# Designing a minibinder for a bacterial DUF3848 domain-containing protein

Target sequence: MENLTLEKRQLCDIQGRLFELALTTGLDCPAFIESFMNSKTAAALDDVYDRLQWAGEEYILEELNDEVCGLKKAGATYSLEIMYWTGYTYRYWHYYTGEYSHEIFKIADAETMSECWPGFHTLDVTMAIDDLKEIYKQKCKEKKLL

Starting binder: SERRFRRLFVRLLRLILLVRDALRGGPSAEDRDELEDLVEEIEDALDRIFRPDADGDLDDIEAYVDELAEAAVRLLRRIARQQ

Predicted structure:
Amino acid sequence: MENLTLEKRQLCDIQGRLFELALTTGLDCPAFIESFMNSKTAAALDDVYDRLQWAGEEYILEELNDEVCGLKKAGATYSLEIMYWTGYTYRYWHYYTGEYSHEIFKIADAETMSECWPGFHTLDVTMAIDDLKEIYKQKCKEKKLL
Amino acid sequence: SERRFRRLFVRLLRLILLVRDALRGGPSAEDRDELEDLVEEIEDALDRIFRPDADGDLDDIEAYVDELAEAAVRLLRRIARQQ
């Protein structure tokens, strides 16, 4: 039920736009998402780091590209809508639960987000996040019983 | 109906994620082929629940999901025994 501050909502939007930018600049979408969520660049956004807020998605992409020395181009893509929703939802998730980007990605990787989008994109973001965490928990329990 | 759709969707998501974990585990070529066939069948079921006419088809879709869940459990248990 907690509403995010305007600054945090703006960062969610910036991360959504960052993910869109990865698509429109021709990057492989799953590889981009994995690289970003496990990056020091994403970790800086997880901490209070207000310079990235001012720079926007283009600066953040440049930071990531410099960090990883090149991002995979041409390959698998997701729709623009999936990319925006995924980026937005991951950032919101950090603010909602306090989990770091790399922890979030272990719970719901790029493929999980793309597959859940048709059913989850219309939900309140916190409901989608709660459902994703429950799906992960139940999957882990079922895997142990095998 | 909206609640039933969501339960089926969540069931299918859990199944496909379990099957994909098994694929990442490096199964035999035969097991990999069977797991990939299951992924395709689960994806087909996911597509069916989002069709405009899915509401009139929910009993059939749920029966198919039950069959997929049973097939997945049998295959995953067989693979687990091989390690």

All structures and binding outcomes here are computed predictions, and none has been measured.

## Trial 1

Are the binder mutations Ile16Tyr and Arg20Tyr neutral for binding?

No, they are predicted to be highly detrimental. In the starting binder's first helix, Ile16 grazes target Glu115, while Arg20 forms salt bridges with target Glu111 and Glu115. The variant cannot be placed reliably, so its contacts are unknown, though lost charge or added bulk could be responsible. The start remains the running best.

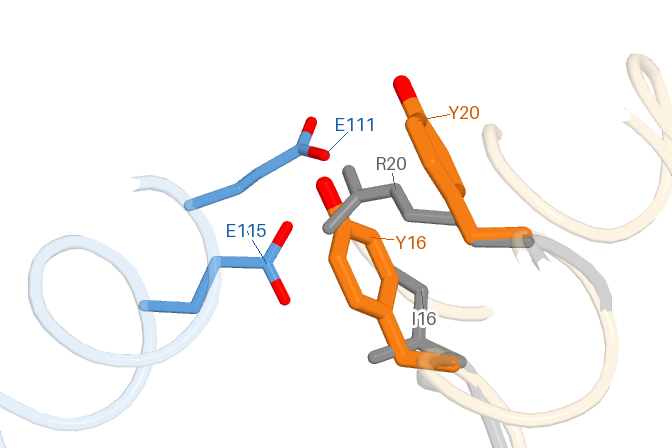
Ile16Tyr and Arg20Tyr, overlaid on the earlier pose near target Glu111 and Glu115, with old side chains gray, new ones orange and target residues blue. These views use one predicted model apiece and draw its polar contacts as dashes; the text goes by what most predictions agree on, which may be fewer bonds.

## Trial 2

What do Val73Arg and Ala80Lys do to affinity?

They raise predicted affinity, and both are kept. Neither original residue, in the third helix, touches the target consistently. Now Lys80 rests against target Leu146 and Arg73 brushes it, while binder Arg14 gains contact with target Lys139. The longer side chains may extend the interface, but neither can be credited alone.

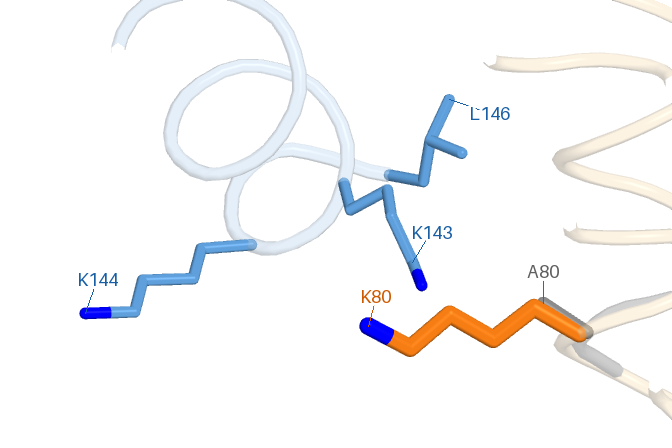
Ala80Lys beside target Lys143, Lys144 and Leu146.

## Trial 3

What's Arg14Thr likely to do to binding?

It is predicted to enhance it, and joins the running best. This first-helix position gives up a salt bridge to target Glu142, stays against Gln138 and Lys139, and gains a hydrogen bond to Gln138.

Binder Arg6 now reaches target Met127, and binder Val10 meets target Asp131 and Glu134. Binder Arg20 and Arg24 lose salt bridges to target Glu111 and Asp109, respectively, but binder Glu43 no longer sits near the like-charged target Glu115. The smaller threonine may let the helix settle more favorably.

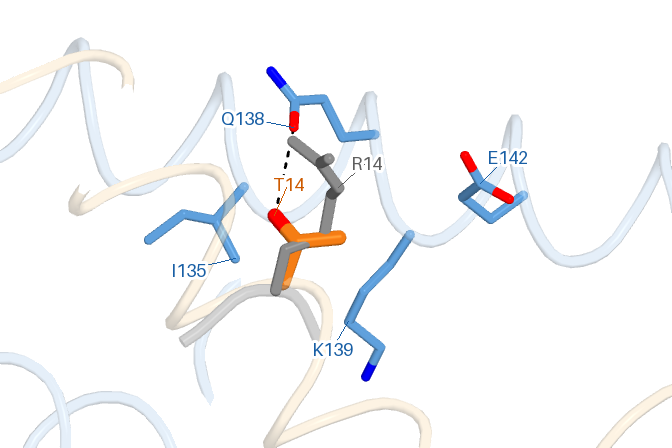
Arg14Thr among target Ile135, Gln138, Lys139 and Glu142.

## Trial 4

Is Phe9Met with Thr14Tyr a neutral change?

No, modelled binding weakens, and the pair is dropped. In the first helix, Met9 covers target Gly119 and Phe120 as phenylalanine does. Tyr14 still touches target Gln138 but loses the hydrogen bond and the Lys139 contact, and binder Val10 leaves target Glu134. Tyrosine may be too bulky here.

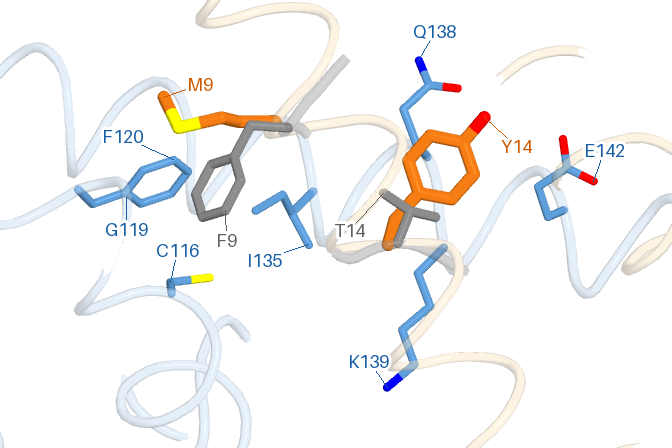
Phe9Met and Thr14Tyr with target Gly119, Phe120, Gln138 and Lys139.

## Trial 5

A basic question, but what does Arg20Lys do to affinity?

It leaves predicted affinity about the same, so Arg20 stays. Either side chain forms a salt bridge with target Glu115, suggesting that positive charge matters more than which residue supplies it.

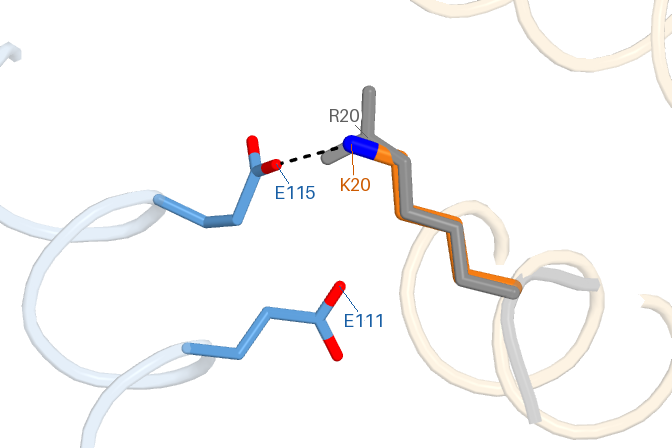
Arg20Lys near target Glu111 and Glu115.

## Trial 6

What are Glu2Lys and Val10Leu likely to do to binding?

They are expected to diminish it, and neither is kept. Near the binder's N-terminus, Lys2 loses glutamate's faint contact with target Met127. Leu10 retains target Asp131 and Ile135 but trades Glu134 for Phe120, while binder Arg6 leaves Met127. The longer leucine may shift this end of the helix, although the charge reversal could also contribute.

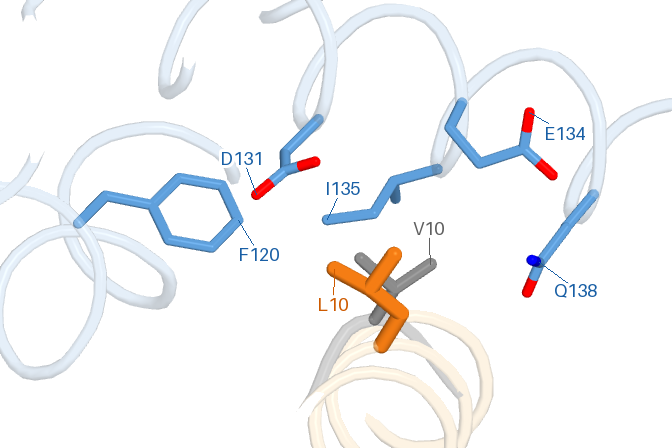
Val10Leu among target Phe120, Asp131, Glu134 and Ile135.

## Trial 7

Are Val10Ala and Arg73Phe neutral as far as binding goes?

No, predicted binding is far weaker, so the running best stands. Val10 touches target Asp131, Glu134 and Ile135, whereas alanine reaches only Ile135. Arg73 forms a salt bridge with target Glu142 in the running best; phenylalanine lies against Glu142 and Leu146 but cannot pair charges. Both reduced packing and the lost bridge plausibly hurt.

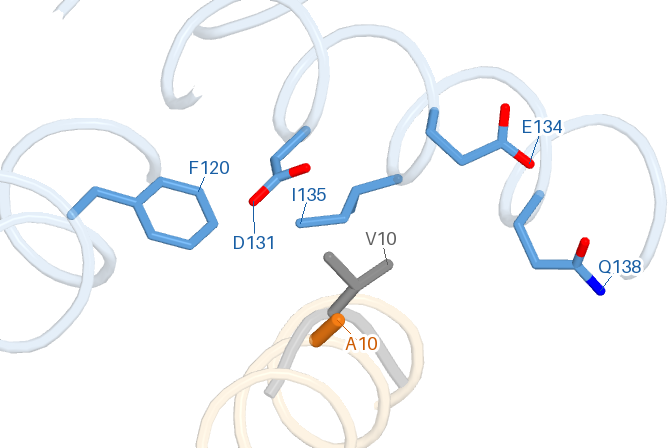
Val10Ala with target Asp131, Glu134 and Ile135.

## Trial 8

How do Leu13Phe and Arg20Lys affect affinity?

They raise computed affinity, and both are carried forward. Midway along the first helix, Phe13 keeps leucine's contacts with target Glu115, Cys116 and Ile135 and adds Gly119 and Phe120. Lys20 preserves the Glu115 salt bridge and also nestles against that residue. Because Arg20Lys alone is neutral in trial 5, the gain probably comes from the ring, which may fill the space over the glycine and beside the aromatic Phe120.

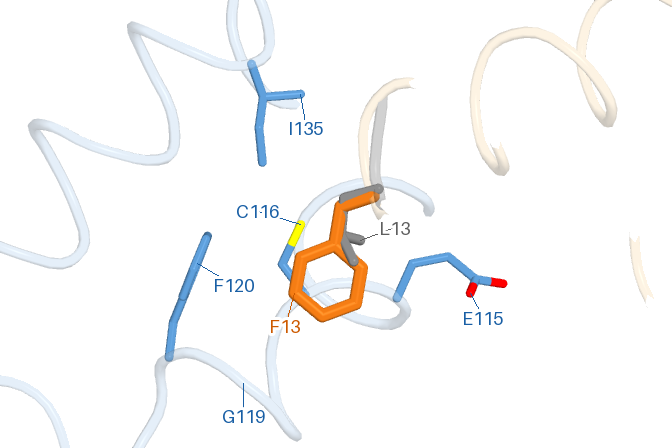
Leu13Phe among target Glu115, Cys116, Gly119, Phe120 and Ile135.

## Trial 9

What's the likely effect of Arg11Tyr and Thr14Val?

Weaker binding is predicted, so both are discarded. Arg11, in the first helix, only skims target Gln138, while Tyr11 contacts and hydrogen-bonds to Glu142. Val14 keeps target Gln138 and Lys139 and adds Ile135. However, binder Arg6, Phe13 and Leu17 lose target Leu123, Gly119 and Glu111, respectively. The local gains may come at the expense of the whole helix's fit.

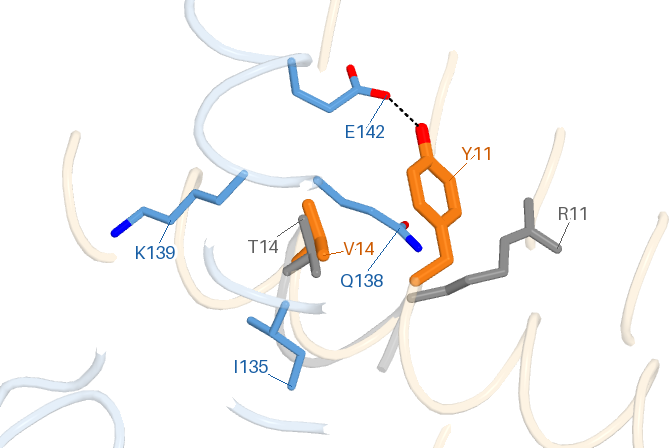
Arg11Tyr and Thr14Val near target Ile135, Gln138, Lys139 and Glu142.

## Trial 10

Is combining Phe9Thr and Leu17Arg neutral?

No, it is modelled as detrimental and is not adopted. Thr9 loses target Gly119 and scarcely reaches Phe120. Further along the helix, Leu17 lies against target Glu111, Thr112, Glu115 and Lys139. Arginine forms salt bridges with those glutamates and a hydrogen bond to Thr112, but loses Lys139. The new polar bonds may not repay the lost packing and the cost of stripping water from charged groups.

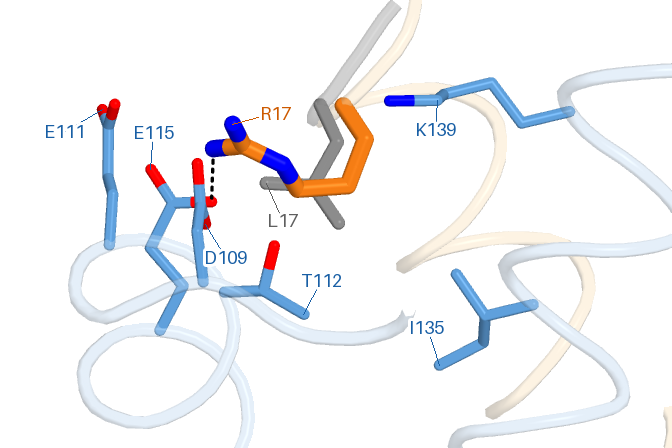
Leu17Arg among target Glu111, Thr112, Glu115 and Lys139.

## Trial 11

What do Arg11Lys and Lys20Arg do to affinity?

They leave it about level in the prediction, and the running best is unchanged. Position 11 still only grazes target Gln138, and position 20 keeps its contact and salt bridge with target Glu115. Restoring arginine at no apparent cost supports Phe13 as the source of the gain in trial 8.

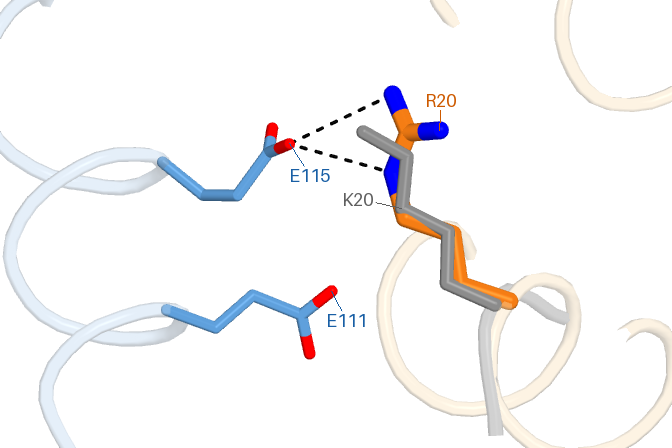
Lys20Arg beside target Glu111 and Glu115.

## Trial 12

What are Val10Ile and Leu17Tyr likely to do to binding?

They are predicted to diminish it sharply, and both are dropped. Ile10 touches the same target residues as valine. Tyr17 hydrogen-bonds to target Lys139 but abandons Glu111, Thr112 and Glu115. Binder Phe13 also loses target Gly119 and Phe120, and binder Thr14 loses Lys139. The large tyrosine may displace the helix, though isoleucine could share the blame.

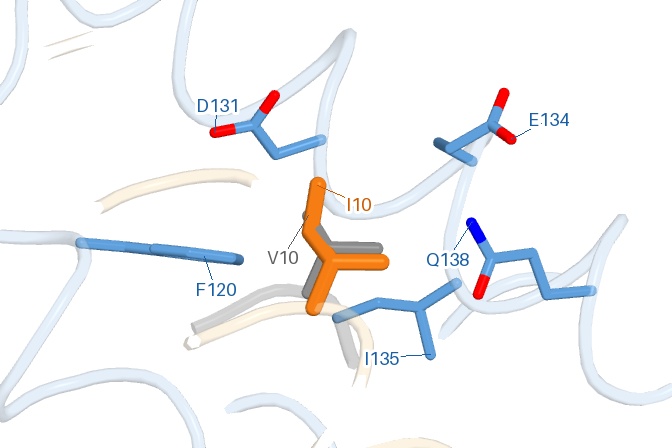
Val10Ile with target Asp131, Glu134 and Ile135.

## Trial 13

Are Glu2Ser and Leu17Met neutral mutations?

No, together they greatly weaken computed binding, and neither stays. Ser2 loses light contacts with target Leu123 and Met127. Met17 retains target Thr112 and Glu115 but not Glu111 or Lys139, and binder Lys20 sits less snugly against Glu115. Branched leucine may fit better than flexible methionine, but these modest changes do not fully explain so large a drop.

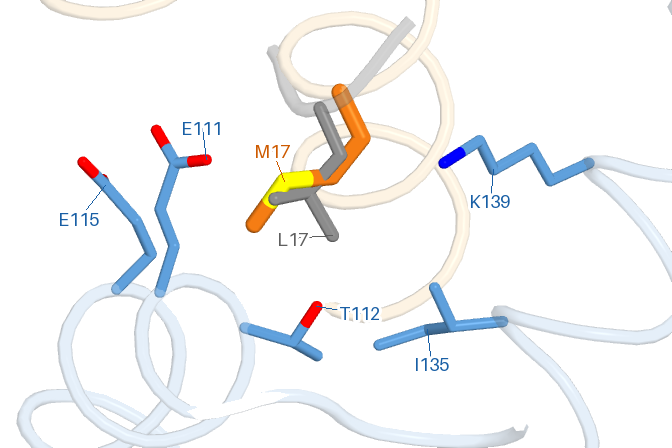
Leu17Met near target Glu111, Thr112, Glu115 and Lys139.

## Trial 14

What happens to affinity with Phe9Met and Arg24Ala?

It is predicted to stay about the same, so the running best holds. Met9 again preserves contact with target Gly119 and Phe120. Ala24, at the first helix's far end, loses a salt bridge to target Glu111, which suggests that this peripheral bridge is dispensable.

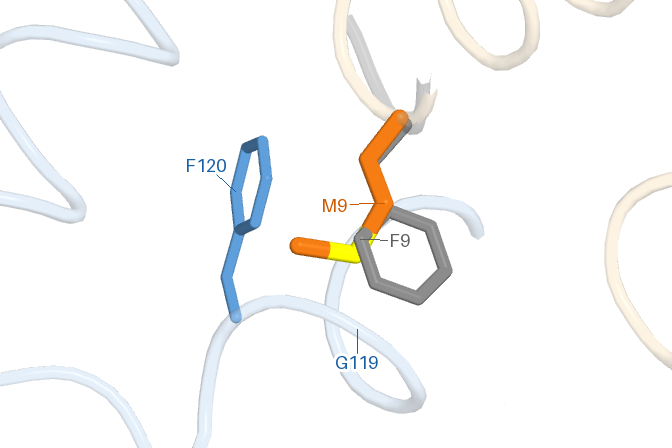
Phe9Met beside target Gly119 and Phe120.

## Trial 15

How are Arg11Met and Leu18Lys likely to change binding?

A large loss is predicted, and the pair is rejected. Met11 gives up a faint contact with target Gln138. Leu18, in the first helix, lies among target Lys139, Glu142 and Lys143; lysine forms a salt bridge with Glu142 but leaves both lysines, possibly through charge repulsion. Binder Arg6, Phe13 and Thr14 also lose contacts.

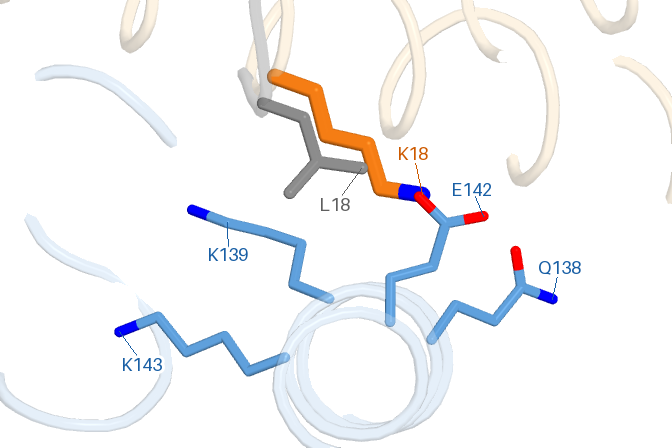
Leu18Lys among target Gln138, Lys139, Glu142 and Lys143.

## Trial 16

Is Phe9Asn neutral for binding?

Yes, it is predicted to be roughly neutral, and Phe9 is retained. Asn9 stays against target Gly119 and Phe120 and adds a hydrogen bond to the Gly119 backbone. Binder Glu2 moves against target Met127, while binder Arg6 and Phe13 lose target Leu123 and Ile135, respectively. These gains and losses may cancel.

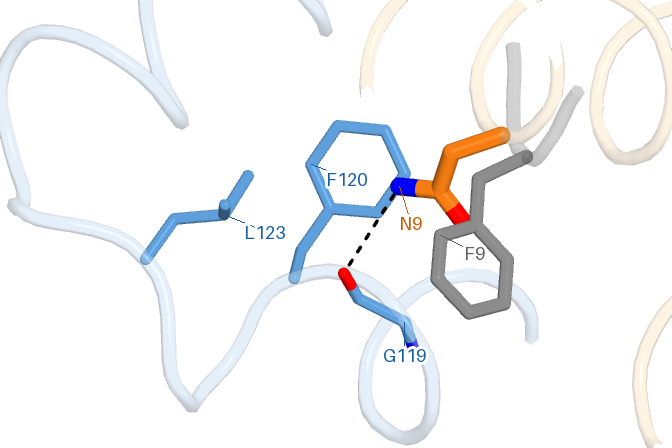
Phe9Asn near target Gly119, Phe120 and Leu123.

## What does this target want from a binder?

The overall best design comes from trial 8. It carries Leu13Phe, Arg14Thr, Arg20Lys, Val73Arg and Ala80Lys, and is predicted to bind far better than the start, with a confidently modelled interface.

Final binder: SERRFRRLFVRLFTLILLVKDALRGGPSAEDRDELEDLVEEIEDALDRIFRPDADGDLDDIEAYVDELAEAARRLLRRIKRQQ

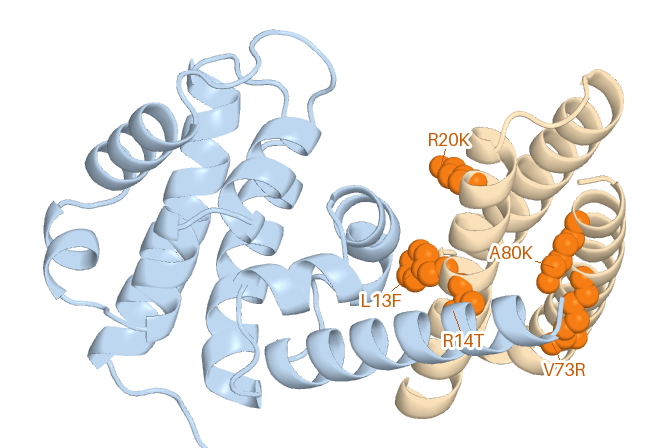
The final complex, with the target pale blue, the binder pale orange and the mutated side chains as orange spheres.

The predictions favor a closely fitted, largely nonpolar face on the binder's first helix. They prefer valine at 10 against target Ile135, an aromatic ring at 13 reaching target Gly119 and Phe120, and compact threonine at 14 beside target Gln138. Leucines suit 17 and 18, probably by lying along the carbon stems of the target's charged side chains. Position 9 accepts phenylalanine, methionine or asparagine, all of which cover target Gly119 and Phe120.

Around this core, the predictions favor lysine or arginine at 20 for target Glu115, and long, positive side chains at 73 and 80 near target Glu142 and Leu146. Binder Arg6 and Asp21 form salt bridges, and Phe50, Leu76 and Arg77 add packing, but these positions are untested.

The predictions argue against resizing Val10, putting a large residue at 14, installing tyrosines at 16 and 20, or replacing Leu17 or Leu18, even to gain a salt bridge. Most of these warnings rest on paired mutations, so each residue's share remains uncertain.